# Review of an antibody Fv against an Okeania calcium-binding protein

The target is a calcium-binding protein from an unclassified Okeania, possibly a single domain of it. The binder covers a face of strands and bordering loops, where acidic and amide side chains lie among aromatic and aliphatic ones. All structures and binding outcomes here are computed, and none is measured.

Target sequence: MIGTGNAVGNFNASTDQTGVENWEESSEDEEIIGTNQNDTLIGNEGNDQITGRQGNDLLIGVNPDSNTPGRGEVDDIWGNRGTDIFVLGDEDVVYYDDGQTNTTGAEDLAVIYDFEPNRDRIQLHGNADDYQLQLSENQQHTQIFSIANQNQPELIALVQNHTELVLNSDQFNFV

Starting Fv: VH: QVQLLQSGAELVRPGSSVKISCKASGYISASNYMHWVKQRPGQGLEWIGQIRPVLGGKHYNGNFRDKATLTADKSSSTAYMHLSSLTSEDSAVYFCARDDVWLLEDIYWGQGTLVTVSA VL: DIQMTQSPASLSVSVGETVTITCRASENIYNSLIWYQQKQGKSPQLLVYAASRLADGVPSRFSGSGSGTQYSLKINSLQSEDFGSYYCQHLYSSVPTFGAGTKLEIK

The two are predicted to dock like this:
């Protein structure tokens, strides 16, 4: 039971140390549910719904081995309890960056629902200067834009129900 | 204004299944969820699960994971809920409700579908 | 799952009185709280979203308040059409649970 998290619906094995992928060819939209231990959850391709449950979870909505992780995807991610890391980029690349100038970015993003500002972290590629936080039009949420291309901001995430996030804070981990 | 029209009442036998539909007027956007909610006679509301009809993602209350299956047809703006292995405990009114990830006030409910499971 | 403890379960009051209904969440839900009204035989209707914002068309005698784990719905100068059931719901975590409901009856 403990440490062998089995996702309901699409199967995804969990470990305390490494991510494990069980759905290598699927472009299907997946529901991925962790255990009450520290899990690494990987949604891979498709529009996924990821729930960490308890434990300190590493939450990755995309296929991190793709050349274009998160392109064309909308992933819904809940950390639930624990100190969770929402991974929106790695040492090589920004996730959910479609590279297109004619979209708002709403067609590829992570939606983070239950971010806990005093314990959770968002992992981003690069440096704080590569990003901009902006409140949503209704001022209920925080949008995260990649601005590495100064004239072409790319929406990569929506942090629901939070309006006071700060890029140069413990809330963000740049790699 | 969005309207959600659900399929009609169902009278079914124990052990059978039922599929309930919920059709939205107009378009359903990528930002919308369709939720399903159970209400037994004279009792409160119990959330069953949600689906993104355009994007396909779905998520269930653990209590309903083996009972309900959610699907959607985005071309017809219709969400479906399939209930299996019906028992008398499944007799209830089932509502669909639509909300939006961006606009928290954008919440609309269907009229409800009565399911009666009778031996 | 986040548990929503709603009180009172029922309340018998007269037209013109002021009513307060409370919901306690088992953990912080960051104002991601909805209040619904459900009249008998009808579907729920949105009253309050984001804990304190009134939905369009809802009379100003309704107000929502609270933060963290404690939330309230207040009805000032209750009208005859306000009798029915009231539910809170959070939309914060992956299972958006409801409170058990409050039945508001005419005294």
């Amino acid at each position: 039971m403990i440490g062998t998290g089995n996702a309901v619906g699409n199967f995804n094995a969990s470990t305390d140390q490494t991510g494990v992928e069980n759905w290598e060819e699927s472009s299907e939209d997946e529901e991925i549910i962790g255990t009450n231990q520290n899990d690494t959850l990987i949604g891979n391709e498709g529009n996924d719904q990821i729930t960490g449950r308890q434990g300190n979870d590493l939450l990755i909505g995309v296929n991190p081995d793709s050349n274009t992780p998160g392109r064309g995807e909308v992933d819904d991610i809940w950390g639930n309890r624990g100190t969770d890391i929402f991974v929106l980029g790695d040492e090589d690349v920004v996730y959910y960056d479609d590279g297109q100038t004619n979209t708002t970015g709403a067609e590829d993003l992570a939606v983070i629902y239950d971010f806990e500002p005093n314990r959770d972290r968002i992992q981003l590629h690069g440096n704080a200067d590569d990003y901009q936080l902006q409140l949503s039009e209704n001022q209920q949420h925080t949008q995260i834009f990649s601005i590495a291309n100064q004239n072409q901001p790319e929406l990569i995430a929506l942090v629901q129900n939070h309006t006071e996030l700060v890029l140069n804070s413990d809330q963000f981990n740049f790699v | 204004q969005v309207q959600l029209l659900q399929s009609g009442a169902e009278l079914v036998r124990p052990g059978s299944s039922v599929k309930i539909s919920c059709k939205a007027s107009g378009y359903i956007s990528a930002s919308n969820y369709m939720h399903w909610v159970k209400q037994r006679p004279g009792q409160g509301l119990e959330w069953i699960g949600q689906i993104r009809p355009v994007l396909g993602g779905k998520h269930y209350n653990g209590n309903f994971r083996d009972k309900a299956t959610l699907t959607a047809d985005k071309s017809s703006s219709t969400a479906y809920m399939h209930l299996s292995s019906l028992t008398s405990e499944d007799s209830a009114v089932y509502f669909c409700a639509r909300d939006d990830v961006w606009l928290l006030e954008d919440i609309y409910w269907g009229q409800g579908t009565l399911v009666t499971v009778s031996a | 799952d986040i548990q929503m403890t709603q009180s009172p379960a029922s309340l018998s009051v007269s037209v013109g009185e002021t009513v307060t209904i409370t919901c306690r969440a088992s953990e912080n839900i960051y104002n991601s709280l909805i209040w619904y009204q459900q009249k008998q035989g009808k579907s729920p209707q949105l009253l309050v979203y984001a804990a304190s914002r009134l939905a369009d068309g809802v009379p100003s005698r309704f107000s929502g308040s609270g933060s963290g784990t404690q939330y309230s719905l207040k009805i000032n100068s209750l009208q005859s059409e306000d009798f029915g059931s009231y539910y809170c719901q959070h939309l914060y975590s992956s299972v958006p649970t409801f409170g058990a409901g409050t039945k508001l009856e005419i005294k």

H: and L: mark the binder's heavy and light chains, and target residues have no prefix. Numbering runs sequentially along each chain.

## CDR-H2 and CDR-L2

The first variant pairs H:Q50→Y with L:R53→Y. The glutamine only brushes Q49 and W78, and the arginine grazes Q140. The double-tyrosine form is predicted to grip the target far less tightly, and both mutations are dropped. No reliable complex emerges. A rigid ring may crowd either site, but neither mutation can be blamed separately.

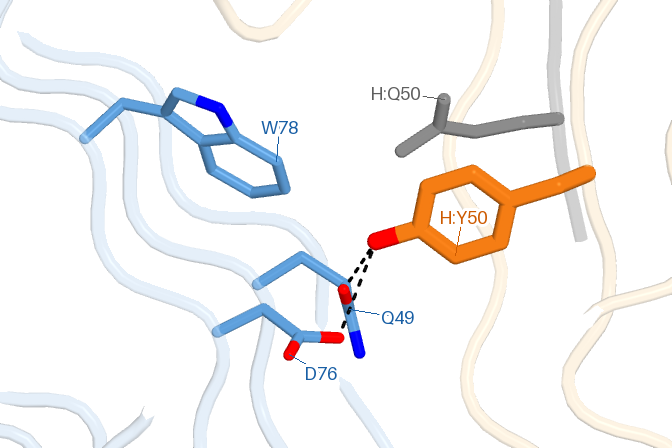
H:Q50→Y, with the old side chain gray, the new one orange, and target residues Q49, D76 and W78 blue. Throughout, dashed lines are the polar contacts of just the one model drawn; the discussion ignores those that don't recur across predictions.

H:R52→H replaces an arginine that forms a salt bridge with D76 and a hydrogen bond with Y113. The computed call is far worse, so arginine stays. The variant cannot be placed with confidence, but histidine, shorter and mostly neutral, probably cannot sustain the charge pair.

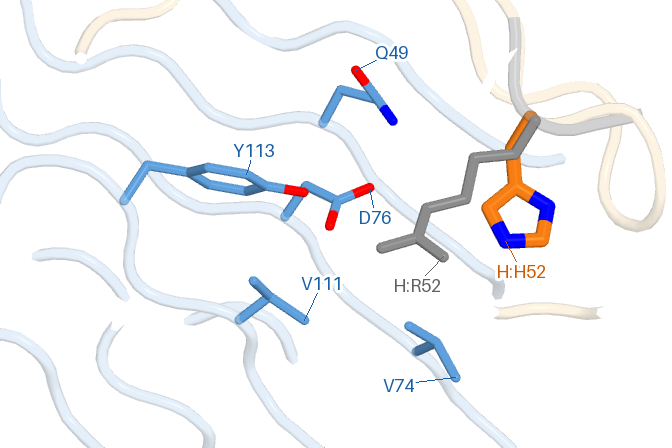
H:R52→H, laid onto the earlier design's pose, near V74, D76 and Y113.

## The loops facing H141 and D114 to P117

H:L104→F enlarges a CDR-H3 leucine resting against Q140 and H141. It leaves predicted binding about unchanged and is not kept. The ring lies against H141, Q160 and N161, while H:W102 loses touch with S136, apparently an even trade.

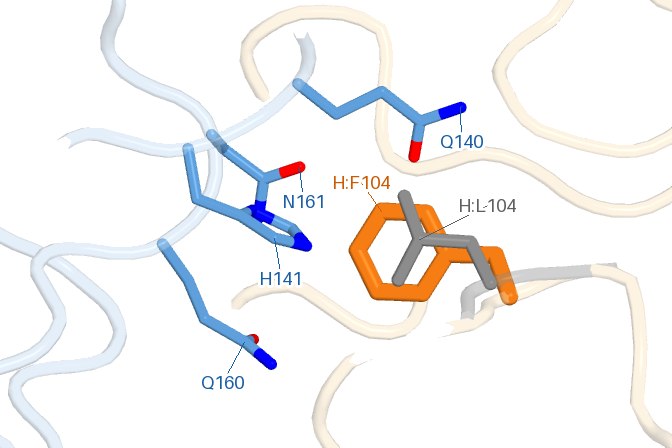
H:L104→F beside Q140, H141, Q160 and N161.

L:Y92→V removes a CDR-L3 tyrosine that leans on D114 and hydrogen-bonds to the backbone of D114 and F115. Owing to this mutation, the modelled complex weakens, and tyrosine stays. Valine still touches D114 but makes neither bond. H:W102 also loses its S136 contact and its backbone bond to H141, so the cost need not be local.

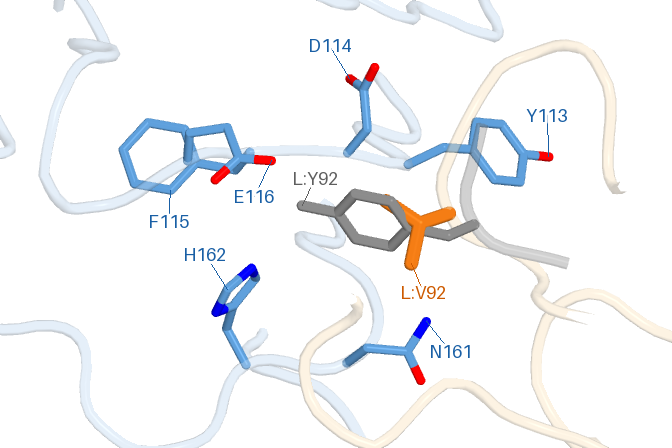
L:Y92→V facing D114, F115 and E116.

L:Y30→R changes a CDR-L1 tyrosine that hydrogen-bonds to E116 and covers E116, P117 and H162. This binder is a far weaker predicted hit than the best design so far and is set aside. Its binding geometry is uncertain. Although arginine could in principle pair with E116, the patch may need a flat ring more than an opposite charge.

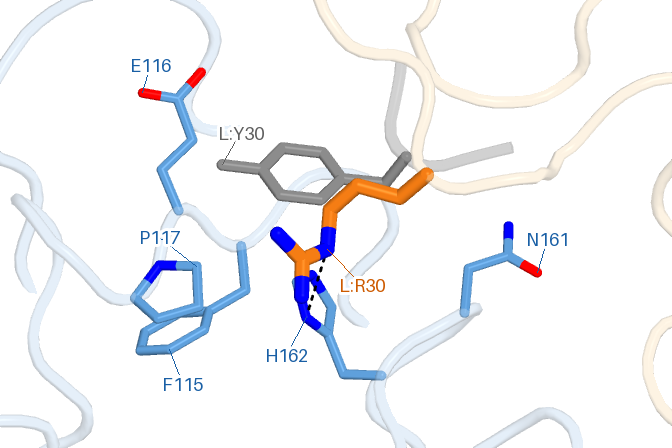
L:Y30→R near E116, P117 and H162.

## The heavy-chain loops near Q49, N138 and Y113

H:G57→S and H:L103→Q come together. The CDR-H2 glycine skims D29, N47 and Q49, and the CDR-H3 leucine just reaches N138. Taken as a pair, they appear to favor binding in the model, and both are carried forward. Serine settles against N47 and Q49 and hydrogen-bonds to Q49, while glutamine only grazes E137 and N138. H:H59 gains a backbone bond to Q49, and H:W102 loses its S136 contact and H141 bond. A closer fit around Q49 may help, as may a polar residue at the rim, but the two effects are not separated.

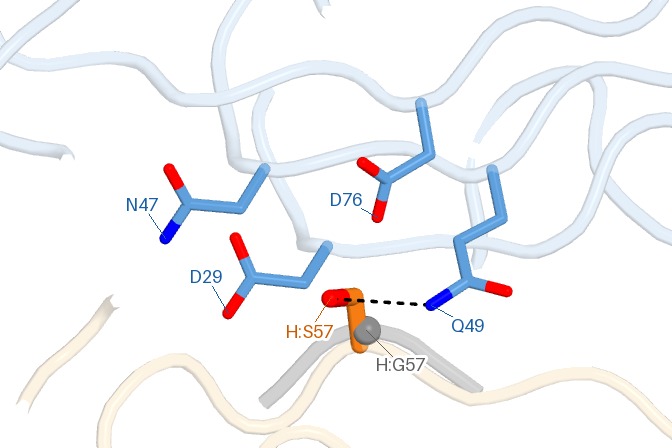
H:G57→S beside D29, N47 and Q49.

H:Y33→L replaces a CDR-H1 tyrosine that hydrogen-bonds to D76 and Y113. The leucine form is predicted to grip more tightly and becomes the best design so far. The contacts do not explain this. Leucine hardly reaches Y113, and the H:S57 bond to Q49 disappears, along with contacts from H:V101 to V111 and H:W102 to Q143.

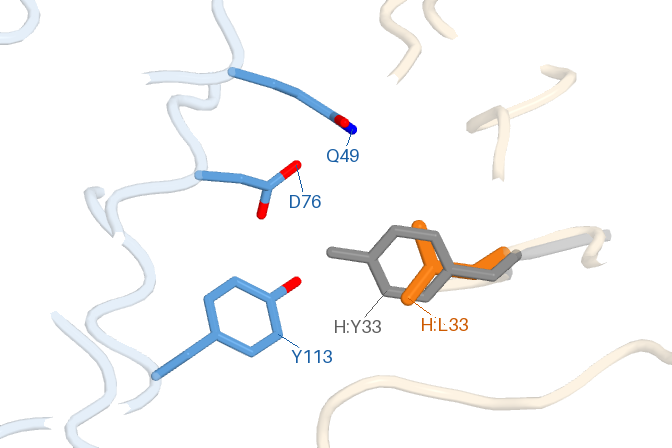
H:Y33→L near Q49, D76 and Y113.

## The strand face and its neighboring loops

L:S94→D puts a carboxylate where a CDR-L3 serine rests on W78. The computed call is better, and aspartate is carried forward. It keeps the W78 contact, adds one with T51, and hydrogen-bonds to T51 and N80. Elsewhere, H:Q50 and H:S57 gain bonds to Q49, and H:H59 settles against E31. The likely benefit is an acceptor that reaches both the threonine hydroxyl and the asparagine amide.

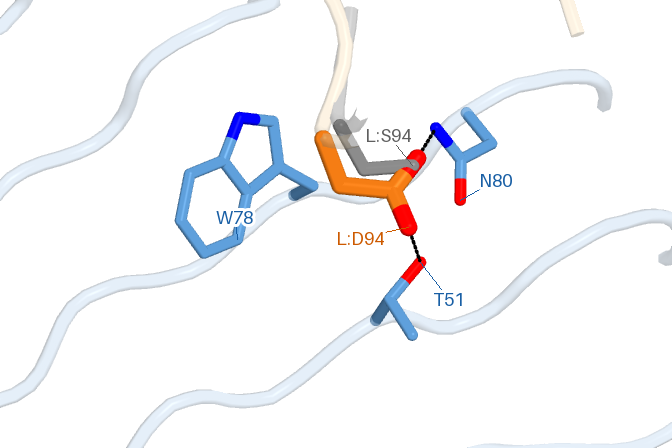
L:S94→D among T51, W78 and N80.

H:L55→S shortens a CDR-H2 leucine lying across N47 and V74. It weakens predicted binding, so leucine stays. Serine touches only N47. Several other contacts shift, and H:R52 now meets V74, but this apparently does not replace the nonpolar cover that leucine gives the valine.

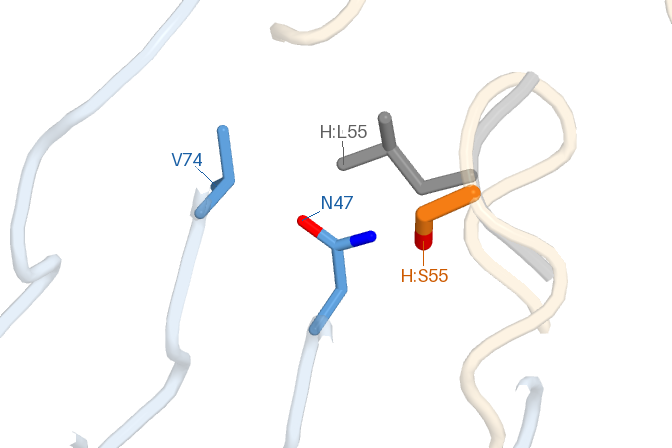
H:L55→S beside N47 and V74.

L:Y92→W enlarges the tyrosine on D114, which by now bonds to E116 as well as the D114 and F115 backbone. With this mutation the modelled complex holds about as before, and tyrosine is retained. Tryptophan lies against D114 and F115 without those bonds, and L:Y30 loses its bond to E116. Broader packing may compensate, or the bonds may be worth little.

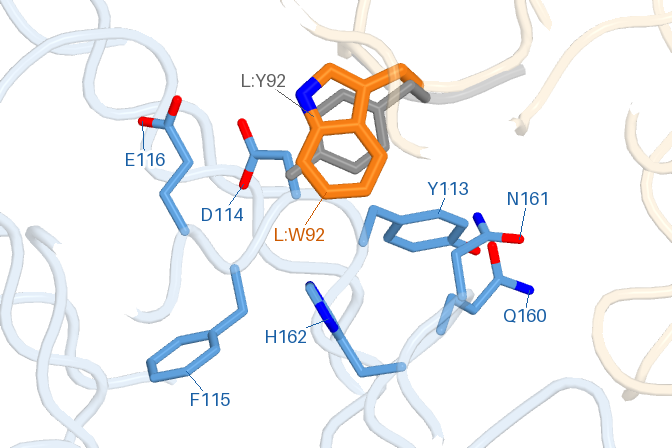
L:Y92→W facing D114, F115 and E116.

L:D94→L exchanges the aspartate bonded to T51 and N80 for a nonpolar residue of similar shape. This binder is a far weaker predicted hit than the best design so far, and aspartate stays. Leucine still touches T51 and W78 but makes neither bond. H:Q50 and H:S57 lose their bonds to Q49, and H:H59 switches its bond from E31 to Q49. Together with the serine comparison, this suggests that the site rewards polar reach more than bulk.

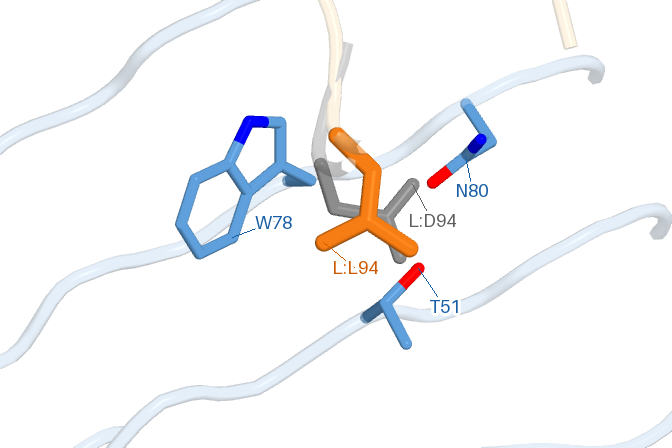
L:D94→L among T51, W78 and N80.

## The heavy-chain rim at A106 and N47

H:A30→K lengthens a CDR-H1 alanine that scarcely meets A106. Taken on its own, it appears binding-neutral in the model and is not kept. Lysine rests against A106, and H:H59 loses its backbone bond to Q49. A flexible chain at the edge probably buries too little surface to matter.

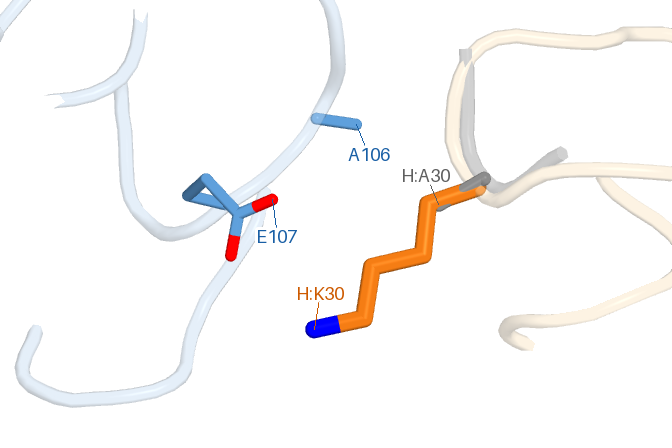
H:A30→K near A106 and E107.

H:S57→P replaces the serine that touches N47 and hydrogen-bonds to Q49. The proline form is predicted to grip about as tightly, and serine stays. Proline contacts D29, N47, D48 and Q49, and H:L55 gains a backbone bond to N47. A compact residue apparently serves here even without a hydroxyl.

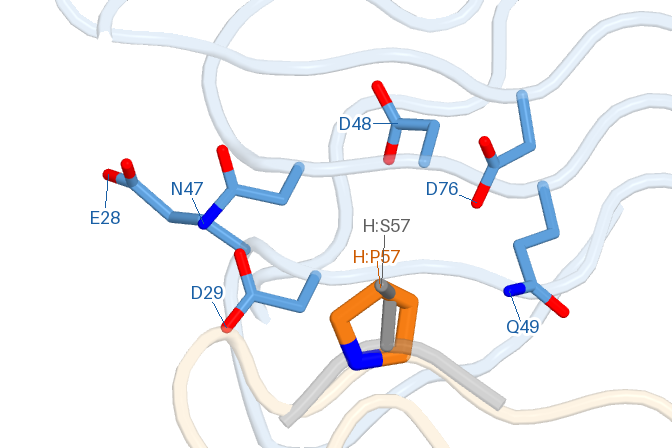
H:S57→P beside D29, N47, D48 and Q49.

## The edges at N161, E31 and D114

L:S32→N alters a CDR-L1 serine that hydrogen-bonds to N161. The computed call is no real difference, and serine is retained. Asparagine preserves the bond and adds packing against N161. Heavy-chain gains at Y113 and H141 may balance bonds lost at Q49, E116 and N138.

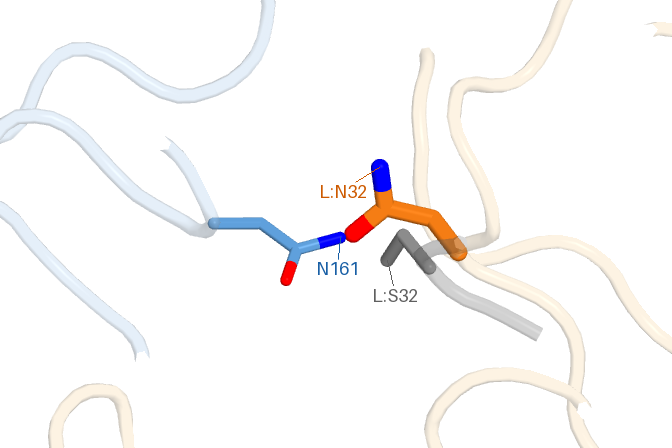
L:S32→N next to N161.

H:K58→R changes a CDR-H2 lysine in marginal contact with E31 and Q49. It leaves predicted binding essentially unchanged and is not kept. Arginine stays just as peripheral, which probably explains why the type of cation matters little.

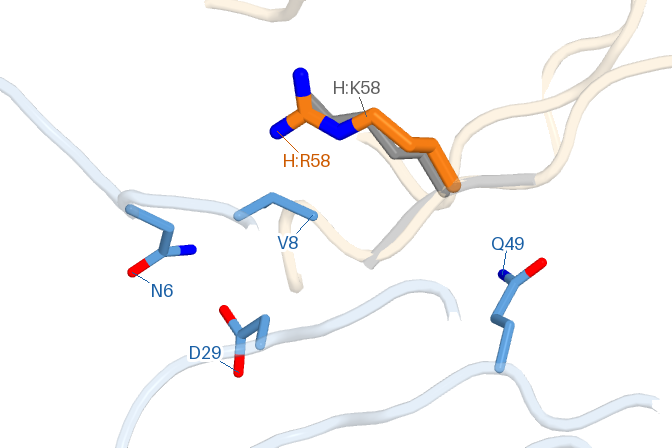
H:K58→R with N6, V8, D29 and Q49.

L:Y92→S removes the ring that rests on D114 and reaches bonding partners from D114 to E116. With this mutation the modelled complex stays about as stable, and tyrosine is retained. Serine only grazes D114, and light-chain contacts with N161, N138 and Q140 lapse, while the heavy chain gains contacts with Y113 and H141. The tyrosine's bonds thus seem dispensable in this design. Valine's penalty could reflect its branched shape or the earlier background, and the contacts do not settle which.

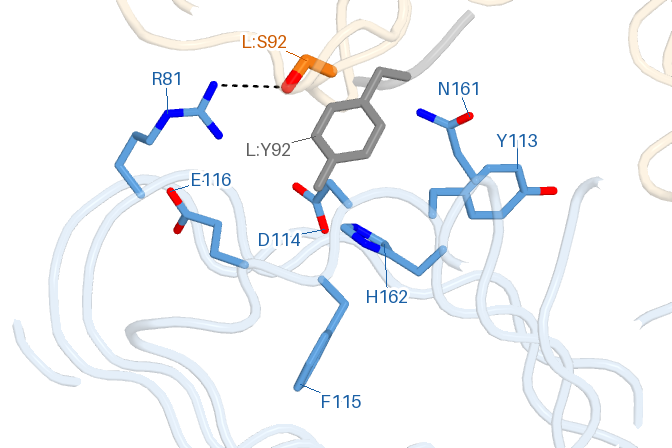
L:Y92→S near D114, F115, E116 and N161.

## The whole interface

The best design overall carries H:Y33→L, H:G57→S, H:L103→Q and L:S94→D. It is predicted to bind far better than the starting Fv, with a confidently modelled interface.

Final Fv: VH: QVQLLQSGAELVRPGSSVKISCKASGYISASNLMHWVKQRPGQGLEWIGQIRPVLGSKHYNGNFRDKATLTADKSSSTAYMHLSSLTSEDSAVYFCARDDVWQLEDIYWGQGTLVTVSA VL: DIQMTQSPASLSVSVGETVTITCRASENIYNSLIWYQQKQGKSPQLLVYAASRLADGVPSRFSGSGSGTQYSLKINSLQSEDFGSYYCQHLYSDVPTFGAGTKLEIK

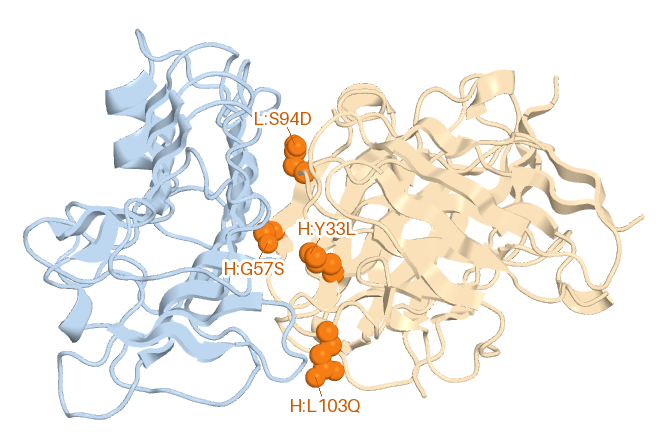
The final complex, with the target pale blue, the binder pale orange, and side chains that differ from the start as orange spheres.

The predictions favor arginine at H:52 against D76, aspartate at L:94 between T51 and N80, tyrosine at L:30 over P117 and H162, and leucine at H:55 over V74. The model also seats H:W102 against L109, L155 and L158, and has H:H59, H:Y60 and H:R65 holding E31, though no variant tests them.

Leucine is favored over tyrosine at H:33. Serine or proline suits H:57, both tested only alongside H:Q103. Predicted binding tolerates the substitutions tried at H:30, H:58, H:104 and L:32, as well as tryptophan or serine at L:92.

The predictions argue against histidine at H:52, arginine at L:30, leucine at L:94 and tyrosines at H:50 and L:53 together, and less strongly against serine at H:55 and valine at L:92.